# Designing a nanobody against a DUF6508 protein

The target is a DUF6508 domain-containing protein from Erysipelotrichales.

Target sequence: MKKYERLTKYIDEFSCGNSFGEMVIDTKHKGTKDDPKHFPYVKYETTIINFLHDFYDGNYAIEDYLDKGKKISKSIKSGRGINSLSEKELLIYLTWIIRGDRFCDGLLLNRCKDGTVYEILKGLKTYDDRS

Starting nanobody, numbered sequentially rather than by an antibody scheme: EVQLVESGGGLVQAGGSLRLSCVASGIQVKLSRLAWYRQPPGNERDWVATIFFVDIKYADSVKGRFTVSRDNAKNTLYLQMNSLEPEDTATYYCWDATNDIWGQGTLVTVSS

In silico complex, binder last:
């Protein structure tokens, strides 16, 4: 198995036009004793859940991602291309996106929708081809 | 069929500790967004904590006192409750966000 194949096998699943999940907001319940209400959450498609499982089970998560991922995110917003990220930076940024609960609800969902995760996986695939 | 069964509730003195269990069937706890909620007598059901993969969030009222964990082999979610206060008295429920399924609850009574 190539270095990133557990992740890069999902590249086509992250292409534009696919469904990744939805933000679920409980508008049906009163939030009372007899009609309980839950907080908003993202309900991911099963493919995304399987991708997350492979990401953690494959030990791709970077422990010291928080400050470095924030800096990468800012640089991307300022015009840096994802294709210019190093191998390590790709993993840091991916970790930062996946753990987005610490920053905002729906960060991963939005980065799936806008093609960011797709571009990260394409970047990682170039290192599979080098080996 | 998804089922969640809570257990481990009981009567405990203030300052004490208790561990609740939520045994799941029909889902894998390691892949699921799961939460603990509690319902004090005569009150609304309040969020306590959520776990999804490696990320765990807690309500401010329980931070530092409650700890969520899971045992994937037993397909079980846990809530370790320390430094219990009378205000923690409630029926505690586990919830599976994916299927919108609740357990039947387990009662915790904290006496002063």
């Amino acid at each position: 198995m190539k270095k990133y194949e557990r992740l890069t096998k999902y590249i086509d699943e992250f292409s534009c036009g696919n469904s990744f999940g939805e933000m679920v907001i409980d508008t049906k319940h009163k939030g009372t004793k007899d009609d309980p209400k839950h907080f908003p959450y993202v309900k991911y498609e099963t493919t995304i859940i399987n991708f997350l499982h492979d990401f953690y089970d494959g030990n791709y998560a970077i422990e010291d991602y928080l400050d470095k991922g924030k800096k990468i995110s800012k640089s991307i917003k300022s015009g840096r291309g994802i294709n210019s990220l190093s191998e390590k930076e790709l993993l840091i940024y991916l970790t930062w996106i996946i753990r987005g609960d610490r920053f905002c609800d729906g960060l991963l969902l939005n980065r799936c929708k806008d093609g960011t995760v797709y571009e990260i996986l394409k970047g990682l695939k170039t290192y599979d081809d080098r080996s | 069929e998804v089922q969640l069964v809570e257990s481990g509730g009981g009567l405990v003195q203030a300052g004490g500790s208790l561990r609740l269990s939520c045994v799941a069937s029909g889902i894998q706890v390691k892949l699921s967004r799961l939460a603990w909620y509690r319902q004090p007598p005569g009150n609304e059901r309040d969020w306590v904590a959520t776990i999804f993969f490696v990320d765990i969030k807690y309500a401010d009222s329980v931070k530092g006192r409650f700890t969520v964990s899971r045992d994937n082999a037993k397909n079980t979610l846990y809530l370790q409750m320390n430094s219990l206060e009378p205000e923690d008295t409630a029926t505690y429920y586990c919830w599976d966000a994916t299927n919108d399924i609740w357990g039947q609850g387990t009662l915790v009574t904290v006496s002063s």

All structures and binding outcomes described here come from computation, and none has been measured.

## CDR2 and the edge of CDR3

Trial 1 makes the mutation F52L in the binder's CDR2, where the phenylalanine rests against target Y44, I49 and L52. Predicted affinity is far lower, and the starting design remains the baseline. The mutant cannot be placed reliably on the target. Leucine is still hydrophobic, so the size or flat shape of the ring probably matters here.

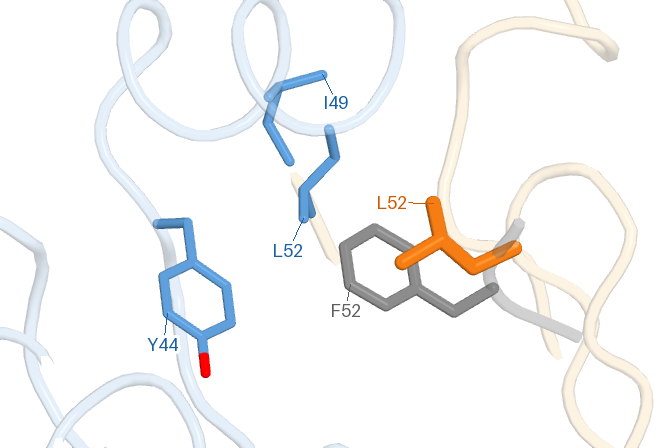
Binder mutation F52L beside target Y44, I49 and L52, with the old side chain in gray, the new one in orange and target residues in blue. Here and below, any dashes link polar atoms that lie close in one sampled model; some don't hold up in repeat predictions, and the text doesn't count them.

Trial 2 tests D100S in CDR3, where the aspartate only grazes target H38. The mutation is predicted to stabilize the complex and joins the baseline. The serine lightly brushes target Y41, while binder K57 loses its salt bridge to target D105. These contacts do not explain the gain.

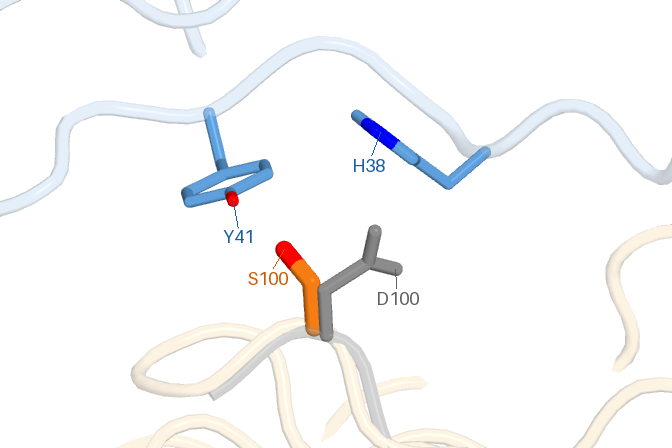
Binder mutation D100S, with target H38 and Y41.

In trial 3, V54Y replaces a CDR2 valine that lies against Y56 and R99, both in target helices. The modelled interaction gets weaker, so valine stays. The tyrosine touches target Y56 but not R99, although binder K57 regains its salt bridge to target D105. A large ring may fit poorly between these helical side chains.

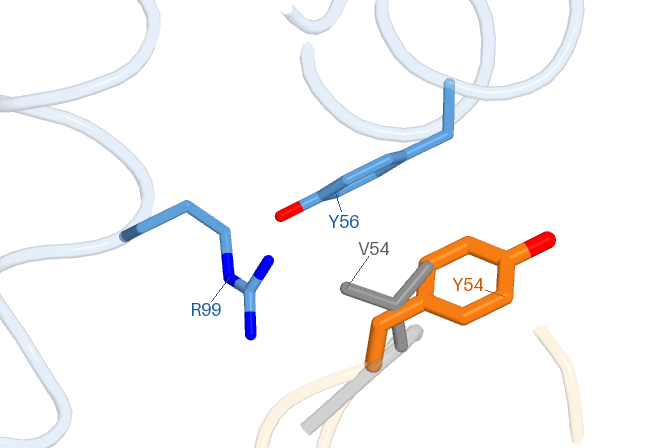
Binder mutation V54Y next to target Y56 and R99.

## The target strand around Y41

Trial 4 introduces R33Q in CDR1. The arginine leans on target Y41, hydrogen bonds to the backbone of target V42 and forms a salt bridge with target D101. The mutant is expected to be a stronger binder and becomes the baseline, now carrying D100S/R33Q. Glutamine keeps the Y41 and V42 contacts without the salt bridge. Elsewhere, binder T98 gains a backbone hydrogen bond to target K43, binder E44 meets target T32, and binder K57 pairs with target D105. The shorter, neutral side chain may let CDR3 settle closer to the target strand.

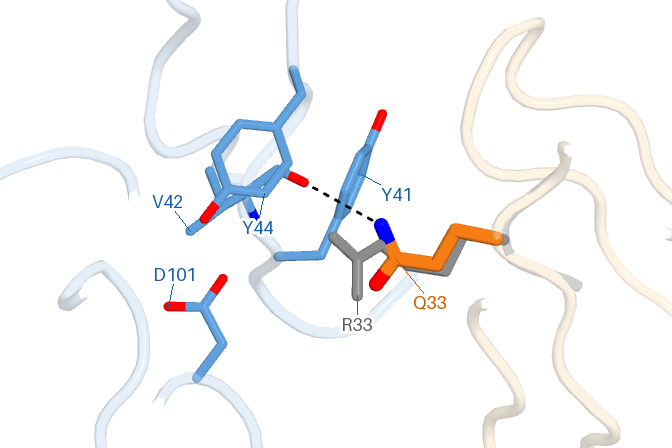
Binder mutation R33Q among target Y41, V42, Y44 and D101.

Trial 5 makes A97L in CDR3. The alanine sits against target Y41 and also hydrogen bonds to it through the binder backbone. The change is predicted to weaken binding greatly and is discarded. Leucine still touches Y41, but the hydrogen bond disappears, as do the framework contacts of binder Y37, Q39 and E44 with target H38, K33 and T32, respectively. The extra bulk probably wedges the surfaces apart.

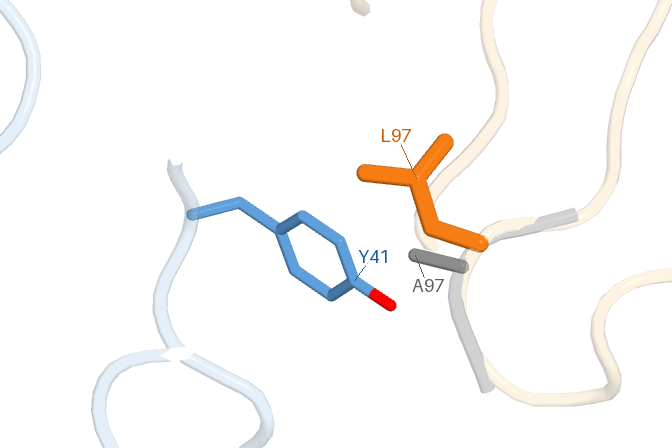
Binder mutation A97L against target Y41.

## The helical face and the neighboring strand

Trial 6 tries V54A at the CDR2 valine that contacts target Y56 and R99. Predicted affinity is essentially unchanged, and the baseline keeps valine. Alanine reaches the same target residues, suggesting that valine's additional methyl groups contribute little.

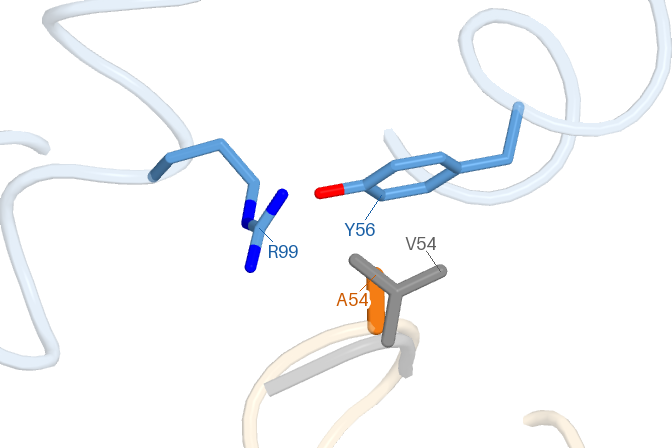
Binder mutation V54A, with target Y56 and R99.

Trial 7 makes L31Y in CDR1, where the leucine lies on I49 and H53 of a target helix. The mutation is predicted to destabilize the complex and is not kept. Tyrosine touches and hydrogen bonds to H53 but loses I49, while binder K30 gains a salt bridge to target D57. Polar contacts must compete with water, so the new ones may not repay the lost hydrophobic contact or the cost of fitting a larger ring.

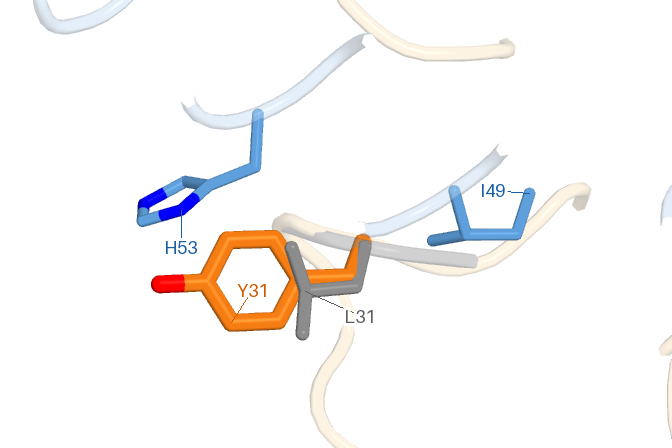
Binder mutation L31Y beside target I49 and H53.

In trial 8, F53S replaces the CDR2 ring that nestles among target I49, L52, H53 and Y56. The modelled interaction gets much weaker, and phenylalanine is retained. No dependable bound arrangement emerges. A small, polar serine presumably cannot cover this largely hydrophobic stretch of helix.

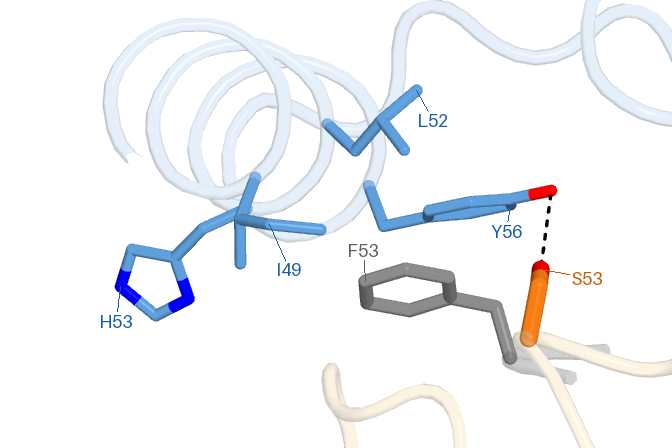
Binder mutation F53S, with target I49, L52, H53 and Y56.

Trial 9 tests T98Q in CDR3, where the threonine's backbone hydrogen bonds to K43 in the target strand. Predicted affinity is higher, and the baseline becomes D100S/R33Q/T98Q. Glutamine makes the same backbone bond and adds no evident contact, so the reason for the improvement is unclear.

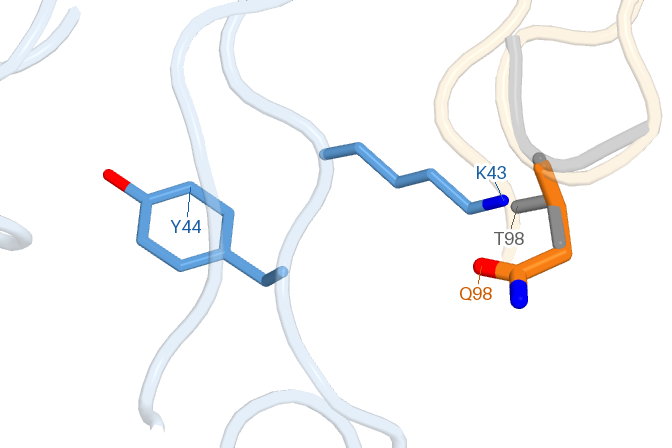
Binder mutation T98Q near target K43 and Y44.

Trial 10 makes F53L, again changing the ring that spans target I49, L52, H53 and Y56. This design is expected to be a far weaker binder and is set aside. Leucine holds on to L52 and Y56 but misses I49 and H53, although binder K30 now touches target H53. Together with the serine result, this suggests that the position needs a broad surface as well as hydrophobic character.

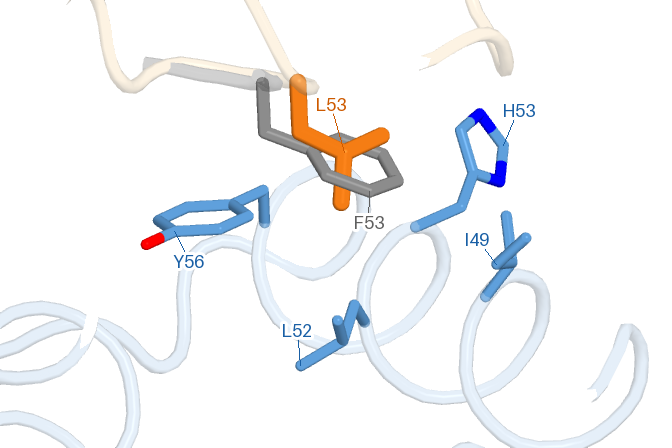
Binder mutation F53L facing target I49, L52, H53 and Y56.

Trial 11, V54G, removes the side chain that meets target Y56 and R99. It is predicted to weaken binding, leaving the baseline as it is. Glycine loses Y56 and makes only glancing contact with R99. Since alanine is tolerated and tyrosine is disfavored, the site seems to suit a small hydrophobic group. Glycine may also make the loop more flexible.

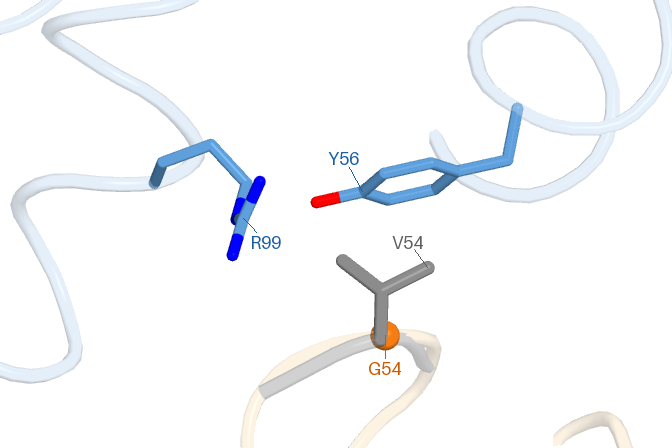
Binder mutation V54G beside target Y56 and R99.

Trial 12 applies F52L to the current baseline, where the ring still contacts target Y44, I49 and L52. The mutation is again predicted to destabilize the complex severely and is dropped. This time the leucine can be placed, and it reaches only Y44. Binder Q98 gains a hydrogen bond to that target residue's backbone. The phenylalanine's likely value is that it bridges the target's strand and helix, a gap leucine does not span.

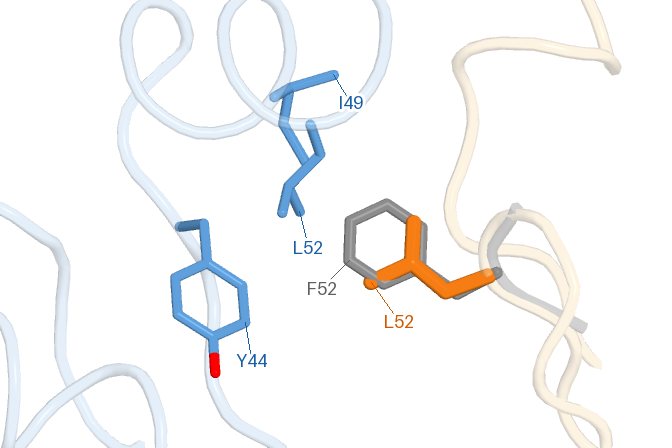
Binder mutation F52L, with target Y44, I49 and L52.

## The strand, its flanking loop and the hydrophobic patch

Trial 13 makes Q33R, restoring the original CDR1 residue. In this baseline, the glutamine's contact is a hydrogen bond to the backbone of target V42. Predicted affinity is lower, so glutamine stays. Arginine keeps that bond and adds contact with target Y41, but binder Y37 and Q39 lose their hydrogen bonds to the backbones of target F39 and K33, and binder R45 leaves target P36. In line with trial 4, the longer side chain seems to disturb how the rest of the binder sits.

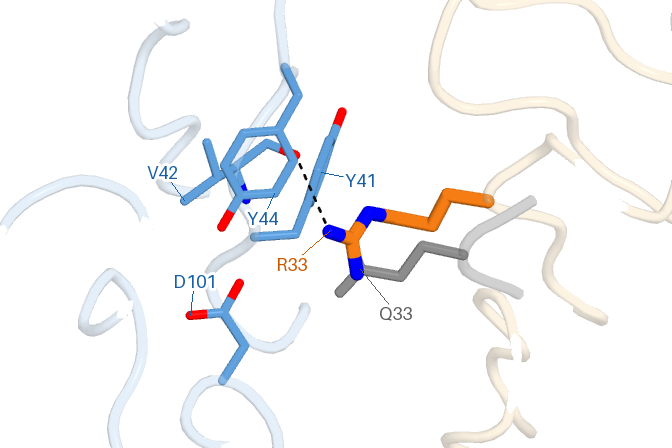
Binder mutation Q33R among target Y41, V42, Y44 and D101.

In trial 14, F52R changes the CDR2 ring lying across target Y44, I49 and L52. The modelled interaction gets far weaker, and the mutation is rejected. The binder's position on the target becomes uncertain. Arginine has the length that leucine lacks, but burying its charge in a hydrophobic patch is probably costly.

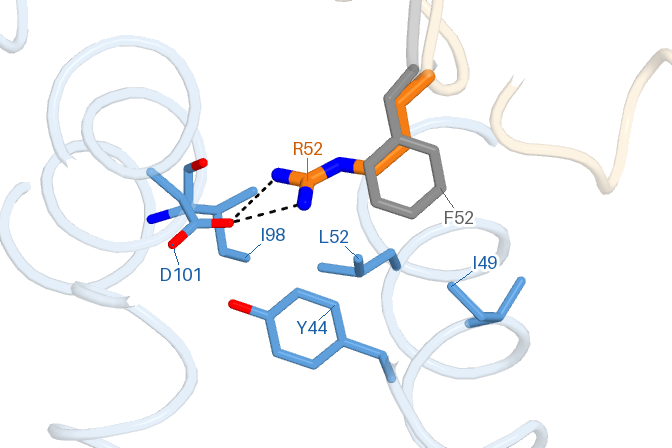
Binder mutation F52R, with target Y44, I49, L52, I98 and D101.

Trial 15 tests A97K at the alanine that touches target Y41 and bonds to it through the backbone. Predicted affinity is much lower, and alanine remains. Lysine contacts Y41 without the hydrogen bond. Binder Q98 gains a bond to the backbone of target Y44, but binder Y37 and Q39 lose theirs to target F39 and K33, and binder W102 parts from target H38. The resemblance to the leucine result points to size more than charge.

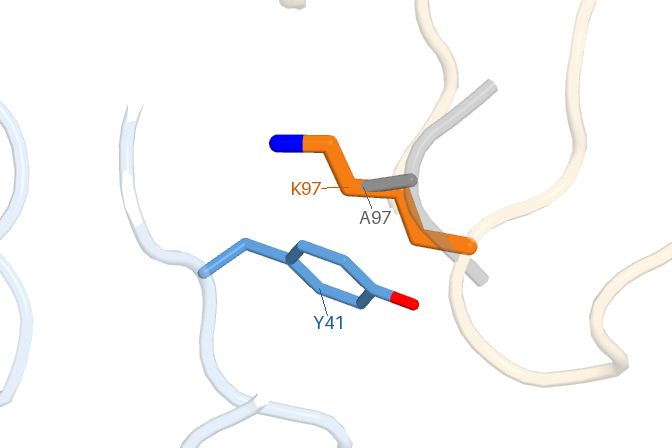
Binder mutation A97K next to target Y41.

Trial 16 introduces F53N where the ring covers target I49, L52, H53 and Y56. The mutant is expected to be a much weaker binder and is not carried forward. Its complex is too uncertain for contacts to be read. Asparagine is both smaller and more polar than phenylalanine, so it probably shares the shortcomings of leucine and serine here.

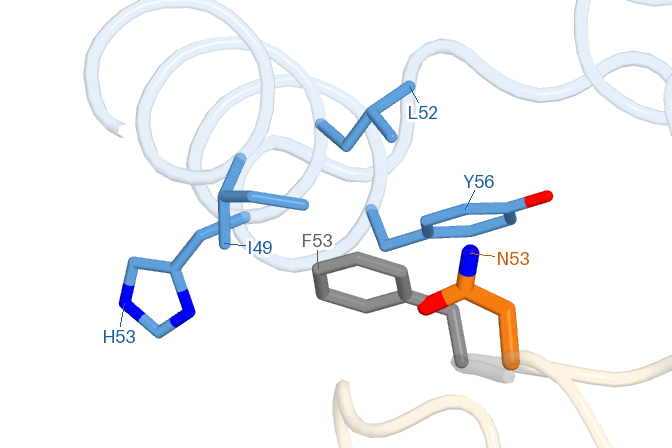
Binder mutation F53N beside target I49, L52, H53 and Y56.

Trial 17 makes A97I, returning to the alanine held against target Y41 by close contact and a backbone hydrogen bond. The change is predicted to destabilize the complex greatly, and the baseline stands. The whole binder shifts, with isoleucine touching target Y41 and K43 but lacking the backbone bond. New hydrogen bonds link binder Q33 to the backbone of target Y44 and binder E44 to target H29. Meanwhile, binder Y37 loses target H38 and F39, and binder Q39 loses target K33. Every larger residue tried at binder position 97 disrupts contacts with this target loop, which suggests that there is very little room beside Y41.

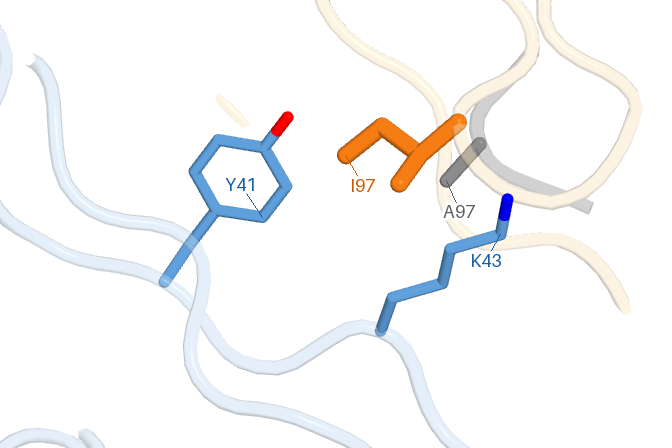
Binder mutation A97I near target Y41 and K43, with the old binder laid onto the new pose.

Trial 18 tests Q98D at the CDR3 glutamine whose backbone bonds to target K43. It is predicted to weaken binding sharply, so glutamine is kept. The backbone bond survives, but aspartate forms no salt bridge with K43. The contacts change in CDR2 instead: binder D55 loses its salt bridge to target R102, and binder K57 leaves target R102 and D105 for F103. Threonine and glutamine are both neutral and both fare better, so the negative charge may be responsible, though the local contacts do not show how.

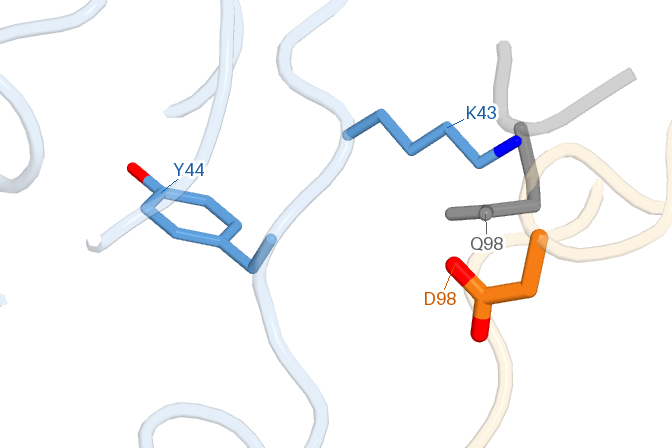
Binder mutation Q98D, with target K43 and Y44.

## The interface as a whole

The best design carries R33Q/T98Q/D100S, and its predicted affinity is far higher than that of the starting nanobody. Its interface is modelled with confidence.

Final sequence: EVQLVESGGGLVQAGGSLRLSCVASGIQVKLSQLAWYRQPPGNERDWVATIFFVDIKYADSVKGRFTVSRDNAKNTLYLQMNSLEPEDTATYYCWDAQNSIWGQGTLVTVSS

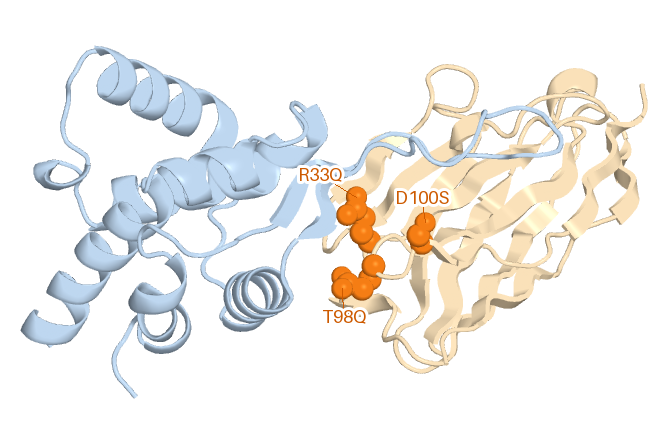
The final complex, with the target in pale blue, the binder in pale orange and the side chains that differ from the start as orange spheres.

The predictions favor phenylalanine at binder positions 52 and 53. F52 links target Y44 to I49 and L52, while F53 covers the helical surface of target I49, L52, H53 and Y56. Beside them, binder position 54 suits a small hydrophobic residue, valine or alanine, and position 31 does better with leucine than tyrosine.

Along the target strand, the predictions favor close approach and backbone hydrogen bonding. That means alanine at binder position 97 against target Y41, glutamine at 33 bonding to target V42, and glutamine at 98 beside target K43. Serine is preferred to aspartate at binder position 100, for reasons the contacts leave open.

Other contacts flank this core, although no trial mutates them directly. Binder D55 pairs with target R99 and R102, and binder K57 with target D105. Binder W95 lies against target H38 and Y41, while framework residues Y37, Q39, R45, W47 and W102 hold the target loop from K33 to F39.

The binder changes to avoid, according to the predictions, are smaller, polar or charged replacements for the rings at 52 and 53, added bulk at 97, and aspartate at 98. Glycine or tyrosine at 54, tyrosine at 31 and arginine at 33 carry smaller but clear predicted costs.